Student: The target is a DUF7674 domain-containing protein from the Chryseobacterium group: MQKINQKKTVEYLKAFYPDIKNEITNLSDRNNFAGIMQTTVDHMKDLLEQTKIQSMIRNLKRMDWIYKRGNSYVRYLIENIFIRSFESLKRKTNPQQWRFLFQEIPADFKNIYMEQTRRDHQLINRS

The starting antibody Fv has a heavy chain (HC) and a light chain (LC), each numbered sequentially: VH: QVQLVQSGAEVKKPGASVKVSCKASGYTFTFSRIHWVRQAPGQGLEWMGYIDPNNGDTKYNEKFRGKATMTSDTSASTAYMELSSLRSDDTAVYYCARETLIGEGLGYWGQGTTVTVSS VL: DIVMTQSPSTLSASVGDRVTITCKASQDILEFLAWYQQKPGKAPKLLISDADTLQSGVPSRFSGSGSGTEFTLTISSLQPDDFATYFCQQTFSEKWTFGQGTKLEIK

Predicted complex (target, then binder):
């Protein structure tokens, strides 16, 4: 199977994230793929505010499905927008919610998030 | 180990109600949805819906809306499914199930509860 | 509703045979398909998630394939323990649906 490009990713995101389908369509019409990924982040934050943790977990698994099959640009967007937002999500959770979410975060995403955090701490300590 | 233990078999008359219980153990009860699946005698599997014990959210297959009511008691780690206004065609085995860890699907199942509706 | 159609309804086979069961979806469900095994009087057992991902403890003779609208479950060398009814299920939508089942019988 060929790796998933940006256009195919938009089709999958519309199917996986039906509540934000219209927002994704509008941004896709403008070729704003970074904006589409940001919309998925905003949706995760909205689900958290509604305490819909199981919906967040389903969306995490669906994003991981895309990540495993995505080309370098798709993987870059997921790493640098979607996974980068995990720290912001953590700050919006209580400790019990975060423990639950973190246990269910896909292994690939955990590794990337932890490495991003480690690199951030190294940059701070060098300055 | 994840385990789902359901209440015992029920024999009911038409028009009655029945409440099936599903006690969970071996994991944190509020961390996974509990689904309910029906299997009429000699028939296939039919998804009825789920409850999210974390917040009480439910999703029903429209076929069972108004027939089935799904609830949970987090202090007892138990999910419930109540069937109202029973008819003979509600005779079936009713399963509770928990979502799998790997991918999407129902990885853990109760033993099933046979509900028989006869006059 | 996404309708899942299995074929054949009943399949007779011998120990050692290679068996293939087909599941068709009424619309594109990508790879979000699960396979279950059920023996009489027992709860279903999840074999495969996401079309091809084998669940823990499931023998490697079971495999799944397909995407979009057509999926297959394959048992590479049938064992006595494999005589059961098999169900597919789409997990693509929020409303899950099962196929009608395929009964695998000893020849």
């Amino acid at each position: 199977m060929q790796k998933i490009n940006q256009k195919k990713t938009v089709e999958y995101l519309k199917a996986f994230y039906p509540d934000i389908k219209n927002e994704i369509t509008n941004l896709s019409d403008r070729n704003n793929f970074a904006g589409i990924m940001q919309t998925t982040v905003d949706h995760m934050k909205d689900l958290l505010e509604q305490t819909k943790i199981q919906s967040m977990i389903r969306n995490l698994k669906r994003m991981d499905w895309i990540y495993k099959r995505g080309n370098s640009y798709v993987r870059y967007l997921i790493e640098n927008i979607f996974i980068r937002s995990f720290e912001s999500l953590k700050r919006k959770t209580n400790p019990q919610q975060w423990r639950f979410l973190f246990q269910e975060i896909p292994a690939d995403f955990k590794n990337i998030y932890m490495e991003q955090t480690r690199r951030d701490h190294q940059l701070i300590n060098r300055s | 180990q994840v385990q789902l233990v359901q209440s015992g078999a029920e024999v009911k008359k038409p028009g009655a109600s029945v409440k099936v219980s599903c006690k969970a153990s071996g994991y944190t009860f509020t961390f996974s949805r509990i689904h309910w699946v029906r299997q009429a005698p000699g028939q296939g599997l039919e998804w009825m819906g789920y409850i999210d014990p974390n917040n009480g959210d439910t999703k029903y297959n429209e076929k069972f809306r108004g027939k089935a009511t799904m609830t949970s008691d987090t202090s007892a780690s138990t999910a419930y499914m109540e069937l109202s206004s029973l008819r003979s065609d509600d005779t079936a085995v009713y399963y509770c199930a928990r979502e799998t860890l790997i991918g999407e699907g129902l990885g853990y199942w109760g033993q099933g509860t046979t509900v028989t509706v006869s006059s | 509703d996404i309708v899942m159609t299995q074929s054949p309804s009943t399949l007779s086979a011998s120990v050692g045979d290679r068996v293939t069961i087909t599941c068709k979806a009424s619309q594109d469900i990508l790879e979000f398909l699960a396979w279950y095994q059920q023996k009489p009087g027992k709860a279903p057992k999840l074999l495969i998630s996401d079309a091809d991902t084998l669940q823990s403890g499931v023998p490697s003779r079971f495999s799944g394939s397909g995407s979009g609208t057509e999926f297959t479950l394959t048992i590479s060398s049938l064992q006595p323990d494999d005589f059961a009814t098999y169900f597919c299920q789409q997990t693509f939508s929020e409303k899950w649906t099962f196929g009608q089942g395929t009964k695998l019988e000893i020849k």

Tutor: All structures and binding effects here come from computational predictions of the complex, not from measurements.

Student: Is LC F32L likely to make the binder stickier toward the target?

Tutor: No, likely far less sticky. In CDR-L1, LC F32 rests against the target's F16, R62 and W65. With leucine, the prediction finds no reliable binding arrangement. A flat ring probably fits those aromatic neighbours and the arginine better than a smaller, branched side chain does. The starting design remains our template, the best so far, on which the next candidate is built.

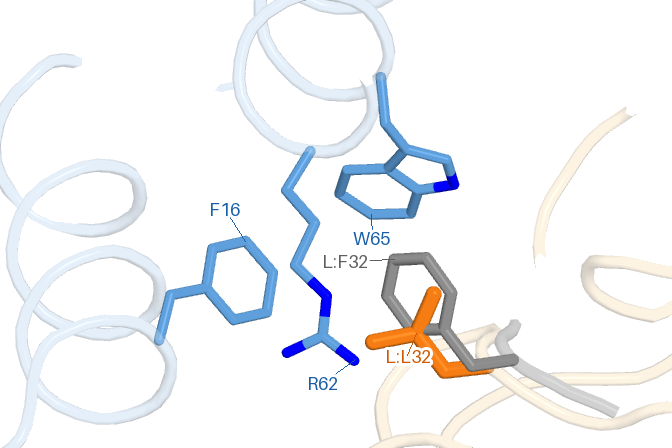
LC F32L beside target F16, R62 and W65, with the old side chain gray, the new one orange and target residues blue. In every panel, a dashed line is a polar contact in that particular model; the discussion ignores those that don't recur across predictions.

Student: Does HC S32Y weaken or strengthen binding?

Tutor: It strengthens predicted binding. The serine in CDR-H1 only grazes target Q54, whereas tyrosine lies against target F100, so the gain plausibly comes from covering a hydrophobic surface that serine cannot reach. The backbone of LC T91 also gains a hydrogen bond to target R58. This candidate becomes the template.

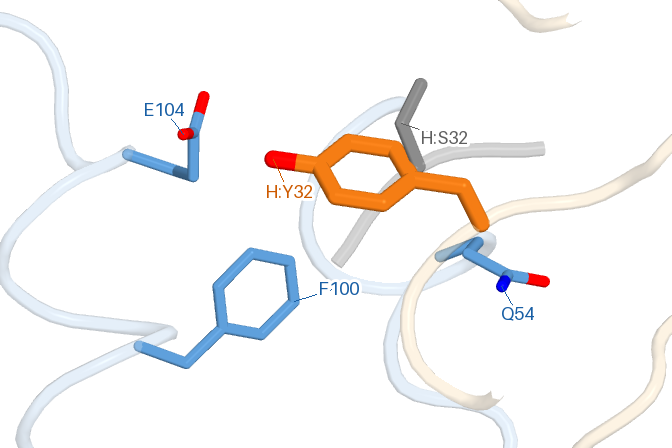
HC S32Y with target Q54, F100 and E104.

Student: What is the expected outcome of HC D52N relative to that template?

Tutor: Likely improved. The aspartate in CDR-H2 has no consistent partner, while asparagine hydrogen-bonds to target Q54, perhaps because an amide can donate a bond as well as accept one. Nearby, HC Y32 gains a bond to target E104, and HC I102 settles against target Q54 and I57. Some contacts go, including the salt bridge from HC E104 to target R62, but the mutation is carried forward.

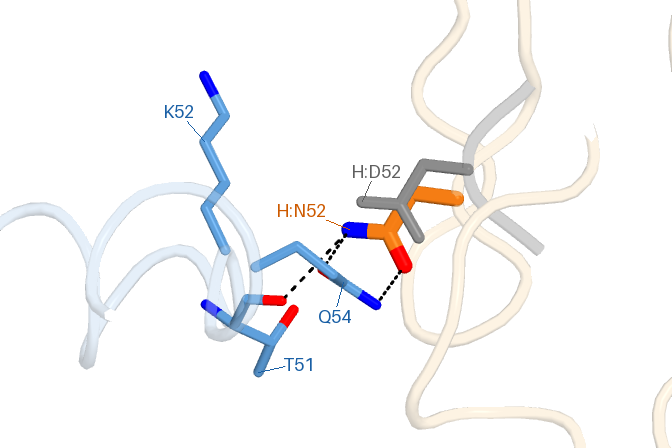
HC D52N with target T51, K52 and Q54.

Student: Tell me plainly whether combining HC T28H, HC N55L and LC F92W helps or harms binding.

Tutor: It harms predicted binding badly. HC H28 gains a hydrogen bond to target Q96, which threonine only brushed. HC L55 still touches target Q50, but cannot make asparagine's bond to its backbone. In CDR-L3, LC W92 covers target A15 and F16 but loses the backbone bonds that phenylalanine made to target R58 and R62. HC R33 also ends up near target R58, positive against positive. The lost bonds may outweigh the gains, though no single mutation can be blamed. The template stays.

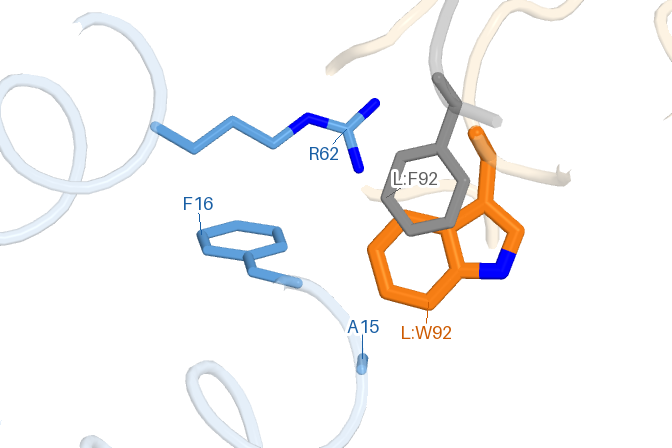
LC F92W with target A15, F16 and R62.

Student: What's the likely effect of LC F92R?

Tutor: Likely a large loss in binding. LC F92 sets its ring against target F16 while its backbone holds target R58 and R62. The arginine candidate cannot be placed on the target with confidence. Presumably it both removes useful hydrophobic contact and brings positive charge to an already positive region. Phenylalanine stays.

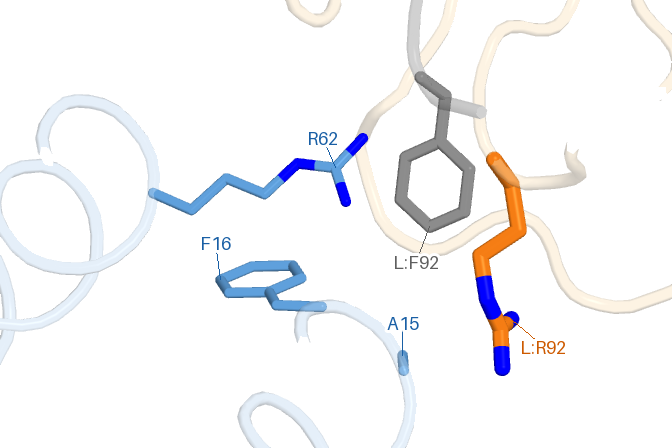
LC F92R with target A15, F16 and R62.

Student: What would you expect if HC I102M were tested against the target?

Tutor: Expect much weaker binding. In CDR-H3, HC I102 nestles among target Q54, I57 and R58, with backbone hydrogen bonds to target K61 and E104. Methionine merely leans on K61. Despite some new contacts elsewhere, HC F31, Y32 and N52 each lose a hydrogen bond. This suggests that compact, branched isoleucine seats the loops in a way that long, flexible methionine does not. The template is unchanged.

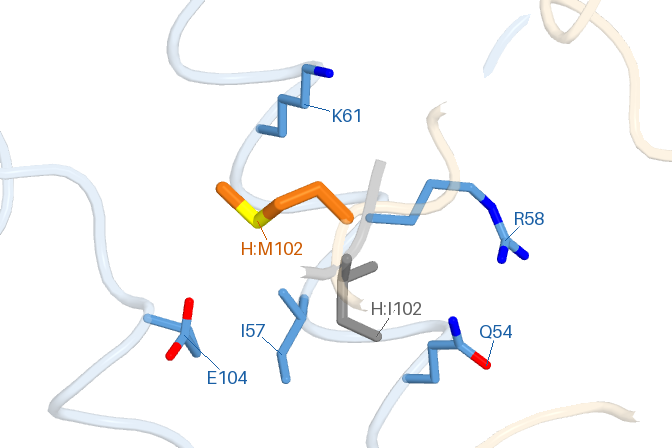
HC I102M with target Q54, I57, R58, K61 and E104.

Student: Is LC F32Q likely to make the binder stickier?

Tutor: No, likely much less sticky. The ring's contacts with target F16, R62 and W65 give way to an uncertain docking, so the candidate is dropped. Since polar glutamine and hydrophobic leucine both fare poorly, the ring's size and shape seem to matter beyond its hydrophobicity.

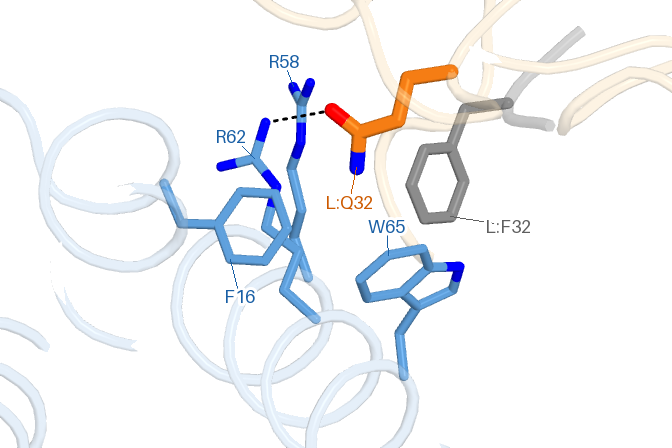
LC F32Q with target F16, R58, R62 and W65.

Student: Does LC L30W weaken or strengthen binding?

Tutor: It strengthens binding in the model. Leucine in CDR-L1 already touches target Y12, F16 and W65; tryptophan keeps these and reaches target A15 too. Its broad rings probably cover this largely aromatic patch more fully. Elsewhere, HC N55 gains a bond to the backbone of target T51, while LC E31 loses its salt bridge to target R69. This is the new template.

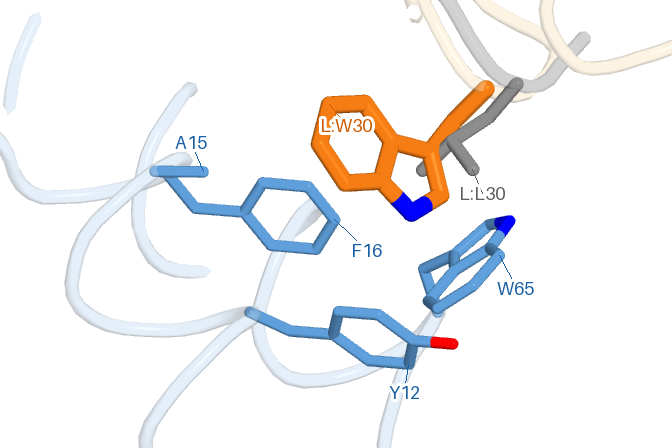
LC L30W with target Y12, A15, F16 and W65.

Student: How is LC F92D expected to compare with that template?

Tutor: Likely severely impaired. Phenylalanine here lies on target A15 and F16, and with aspartate no convincing complex emerges. A negative charge might look suited to target R58 and R62, but their bonds are to this residue's backbone. The side chain's job appears to be hydrophobic packing, which would explain why both charges fare badly. We keep LC F92.

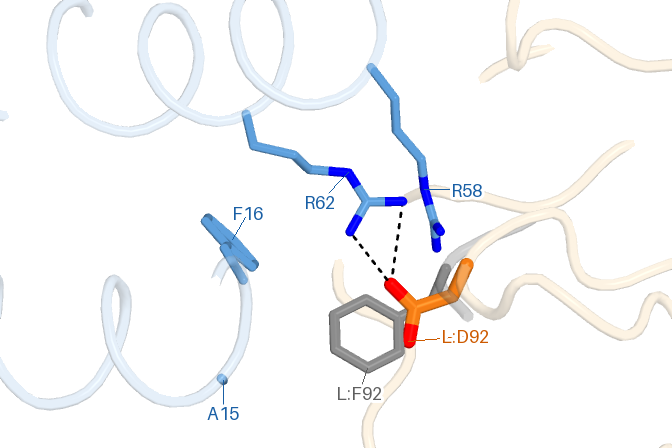
LC F92D with target A15, F16, R58 and R62.

Student: Plainly, does HC N55Q help or harm?

Tutor: It is predicted to harm binding greatly. In CDR-H2, HC N55 hydrogen-bonds to the backbone of target Q50 and T51, and to the T51 side chain. Glutamine offers the same amide one carbon farther out, yet leaves the binder without a dependable placement. Bonds to a backbone allow little adjustment, so length may be decisive. Asparagine is retained.

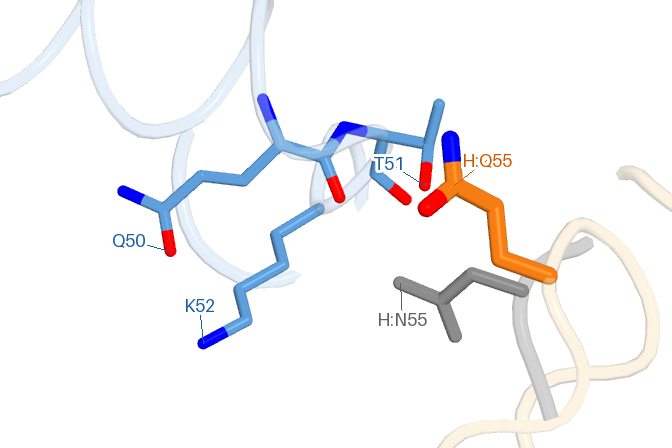
HC N55Q, laid onto the earlier design's pose, with target Q50, T51 and K52.

Student: What's the likely effect of HC F31I, HC N55D and LC W30G together?

Tutor: Likely a large loss. HC I31 gives up phenylalanine's packing on target Q96 and F100 and hardly reaches target Q54. HC D55 trades the bonds to target Q50 and T51 for a salt bridge with target K52. LC G30 has no side chain to cover the aromatic patch and only skims target W65 and R69. The binder shifts, and HC Y32 leaves target F100. Removing both aromatic side chains is a plausible cause, but the three effects cannot be separated. None is carried forward.

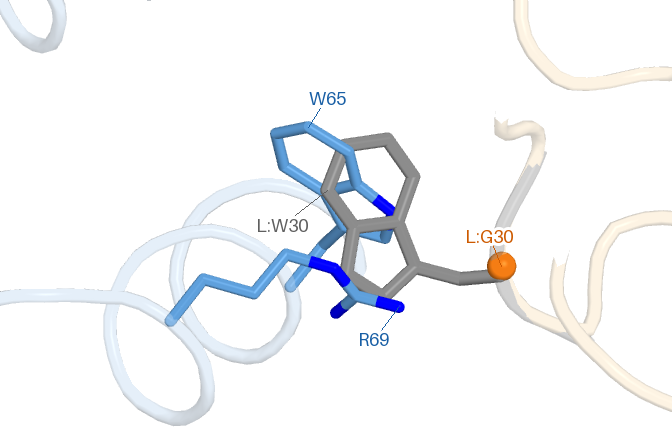
LC W30G, with the old binder laid onto the new pose, beside target W65 and R69.

Student: What would you expect from HC F31Y?

Tutor: Expect far weaker binding. Tyrosine preserves the backbone bond to target Q54 and the packing on target Q96 and F100, and even adds a hydrogen bond to the Q96 backbone. The contacts don't explain this result. The template keeps phenylalanine.

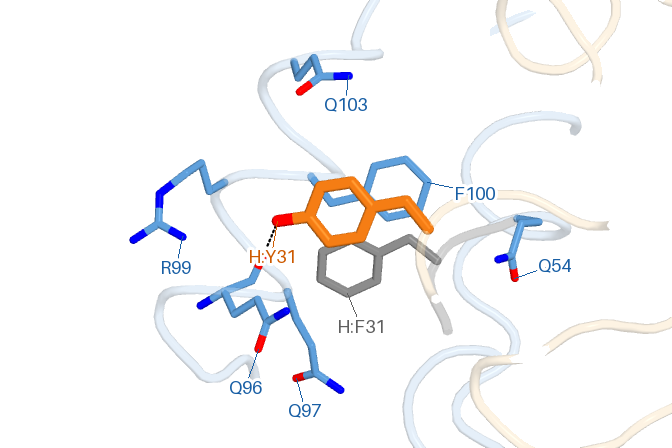
HC F31Y with target Q54, Q96, Q97, R99, F100 and Q103.

Student: Are HC R33E, HC N54D and HC L101S together likely to make the binder stickier?

Tutor: Yes, likely stickier. HC E33 still touches target Q54, and exchanges arginine's hydrogen bond to target S55 for a salt bridge with target R58, which now pairs with HC E99 too. HC D54 sits against target T51, which asparagine scarcely met. HC S101 replaces leucine's packing on target E104 with hydrogen bonds to target K61 and E104. A few contacts disappear, including the HC F31 backbone bond to target Q54 and the LC F32 contact with target R62. A better match to this charged surface is the probable reason for the gain, but the credit belongs to the set. All three enter the template.

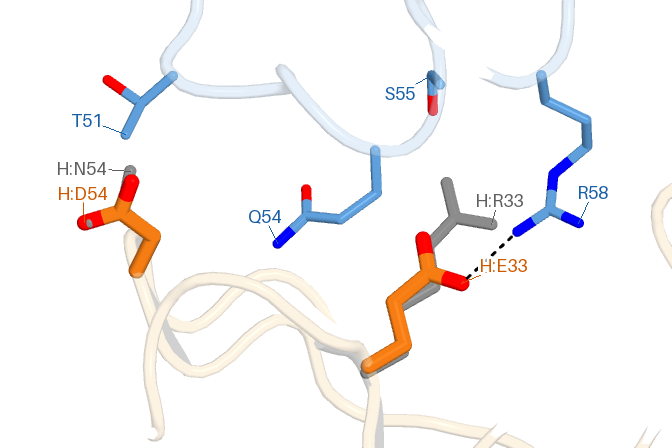
HC R33E and HC N54D with target T51, Q54, S55 and R58.

Student: Does HC I102V weaken or strengthen binding?

Tutor: Neither; predicted binding is about steady. Valine loses isoleucine's contact with target Q54, but keeps the packing on target I57, R58 and E104 and the backbone bonds to target K61 and E104. The HC F31 and LC F32 contacts just mentioned return. Unlike methionine, valine shares isoleucine's branching next to the backbone, which may be why it is tolerated. With no clear gain, the template keeps isoleucine.

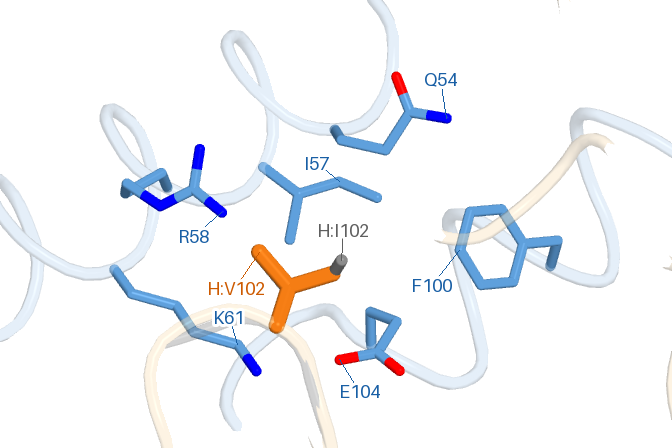
HC I102V with target Q54, I57, R58, K61, F100 and E104.

Student: Which candidate ranks best overall?

Tutor: The one carrying HC S32Y, R33E, D52N, N54D and L101S, plus LC L30W. Its predicted binding is far better than the starting design's, and its interface is modelled with confidence. Its sequence is: VH: QVQLVQSGAEVKKPGASVKVSCKASGYTFTFYEIHWVRQAPGQGLEWMGYINPDNGDTKYNEKFRGKATMTSDTSASTAYMELSSLRSDDTAVYYCARETSIGEGLGYWGQGTTVTVSS VL: DIVMTQSPSTLSASVGDRVTITCKASQDIWEFLAWYQQKPGKAPKLLISDADTLQSGVPSRFSGSGSGTEFTLTISSLQPDDFATYFCQQTFSEKWTFGQGTKLEIK

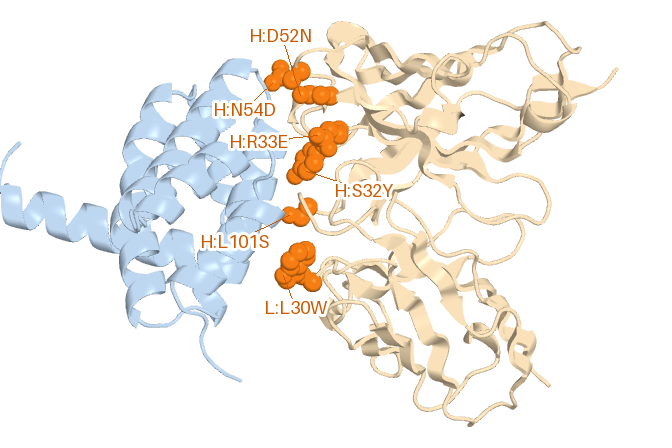
The final complex, with the target pale blue, the binder pale orange and side chains that differ from the start as orange spheres.

Student: So what does this target want from a binder?

Tutor: The predictions favor aromatic side chains on two helical patches. LC W30, F32 and F92 cover the one formed by target Y12, A15, F16 and W65, while HC F31 and Y32 meet target F100.

On the charged surface, they favor acidic HC E33 and E99 facing target R58, small polar HC S101 at target K61 and E104, and isoleucine or valine at HC 102 against target I57. The backbones of LC T91 and F92 hold target R62. Around target Q50, T51 and Q54, they favor short neutral amides, HC N52 and N55.

They argue against removing the ring at LC 32, putting either charge at LC 92, and using longer side chains at HC 55 or HC 102. Even an added hydroxyl on HC F31 is disfavored, so neither a conservative mutation nor an extra hydrogen bond guarantees better predicted binding.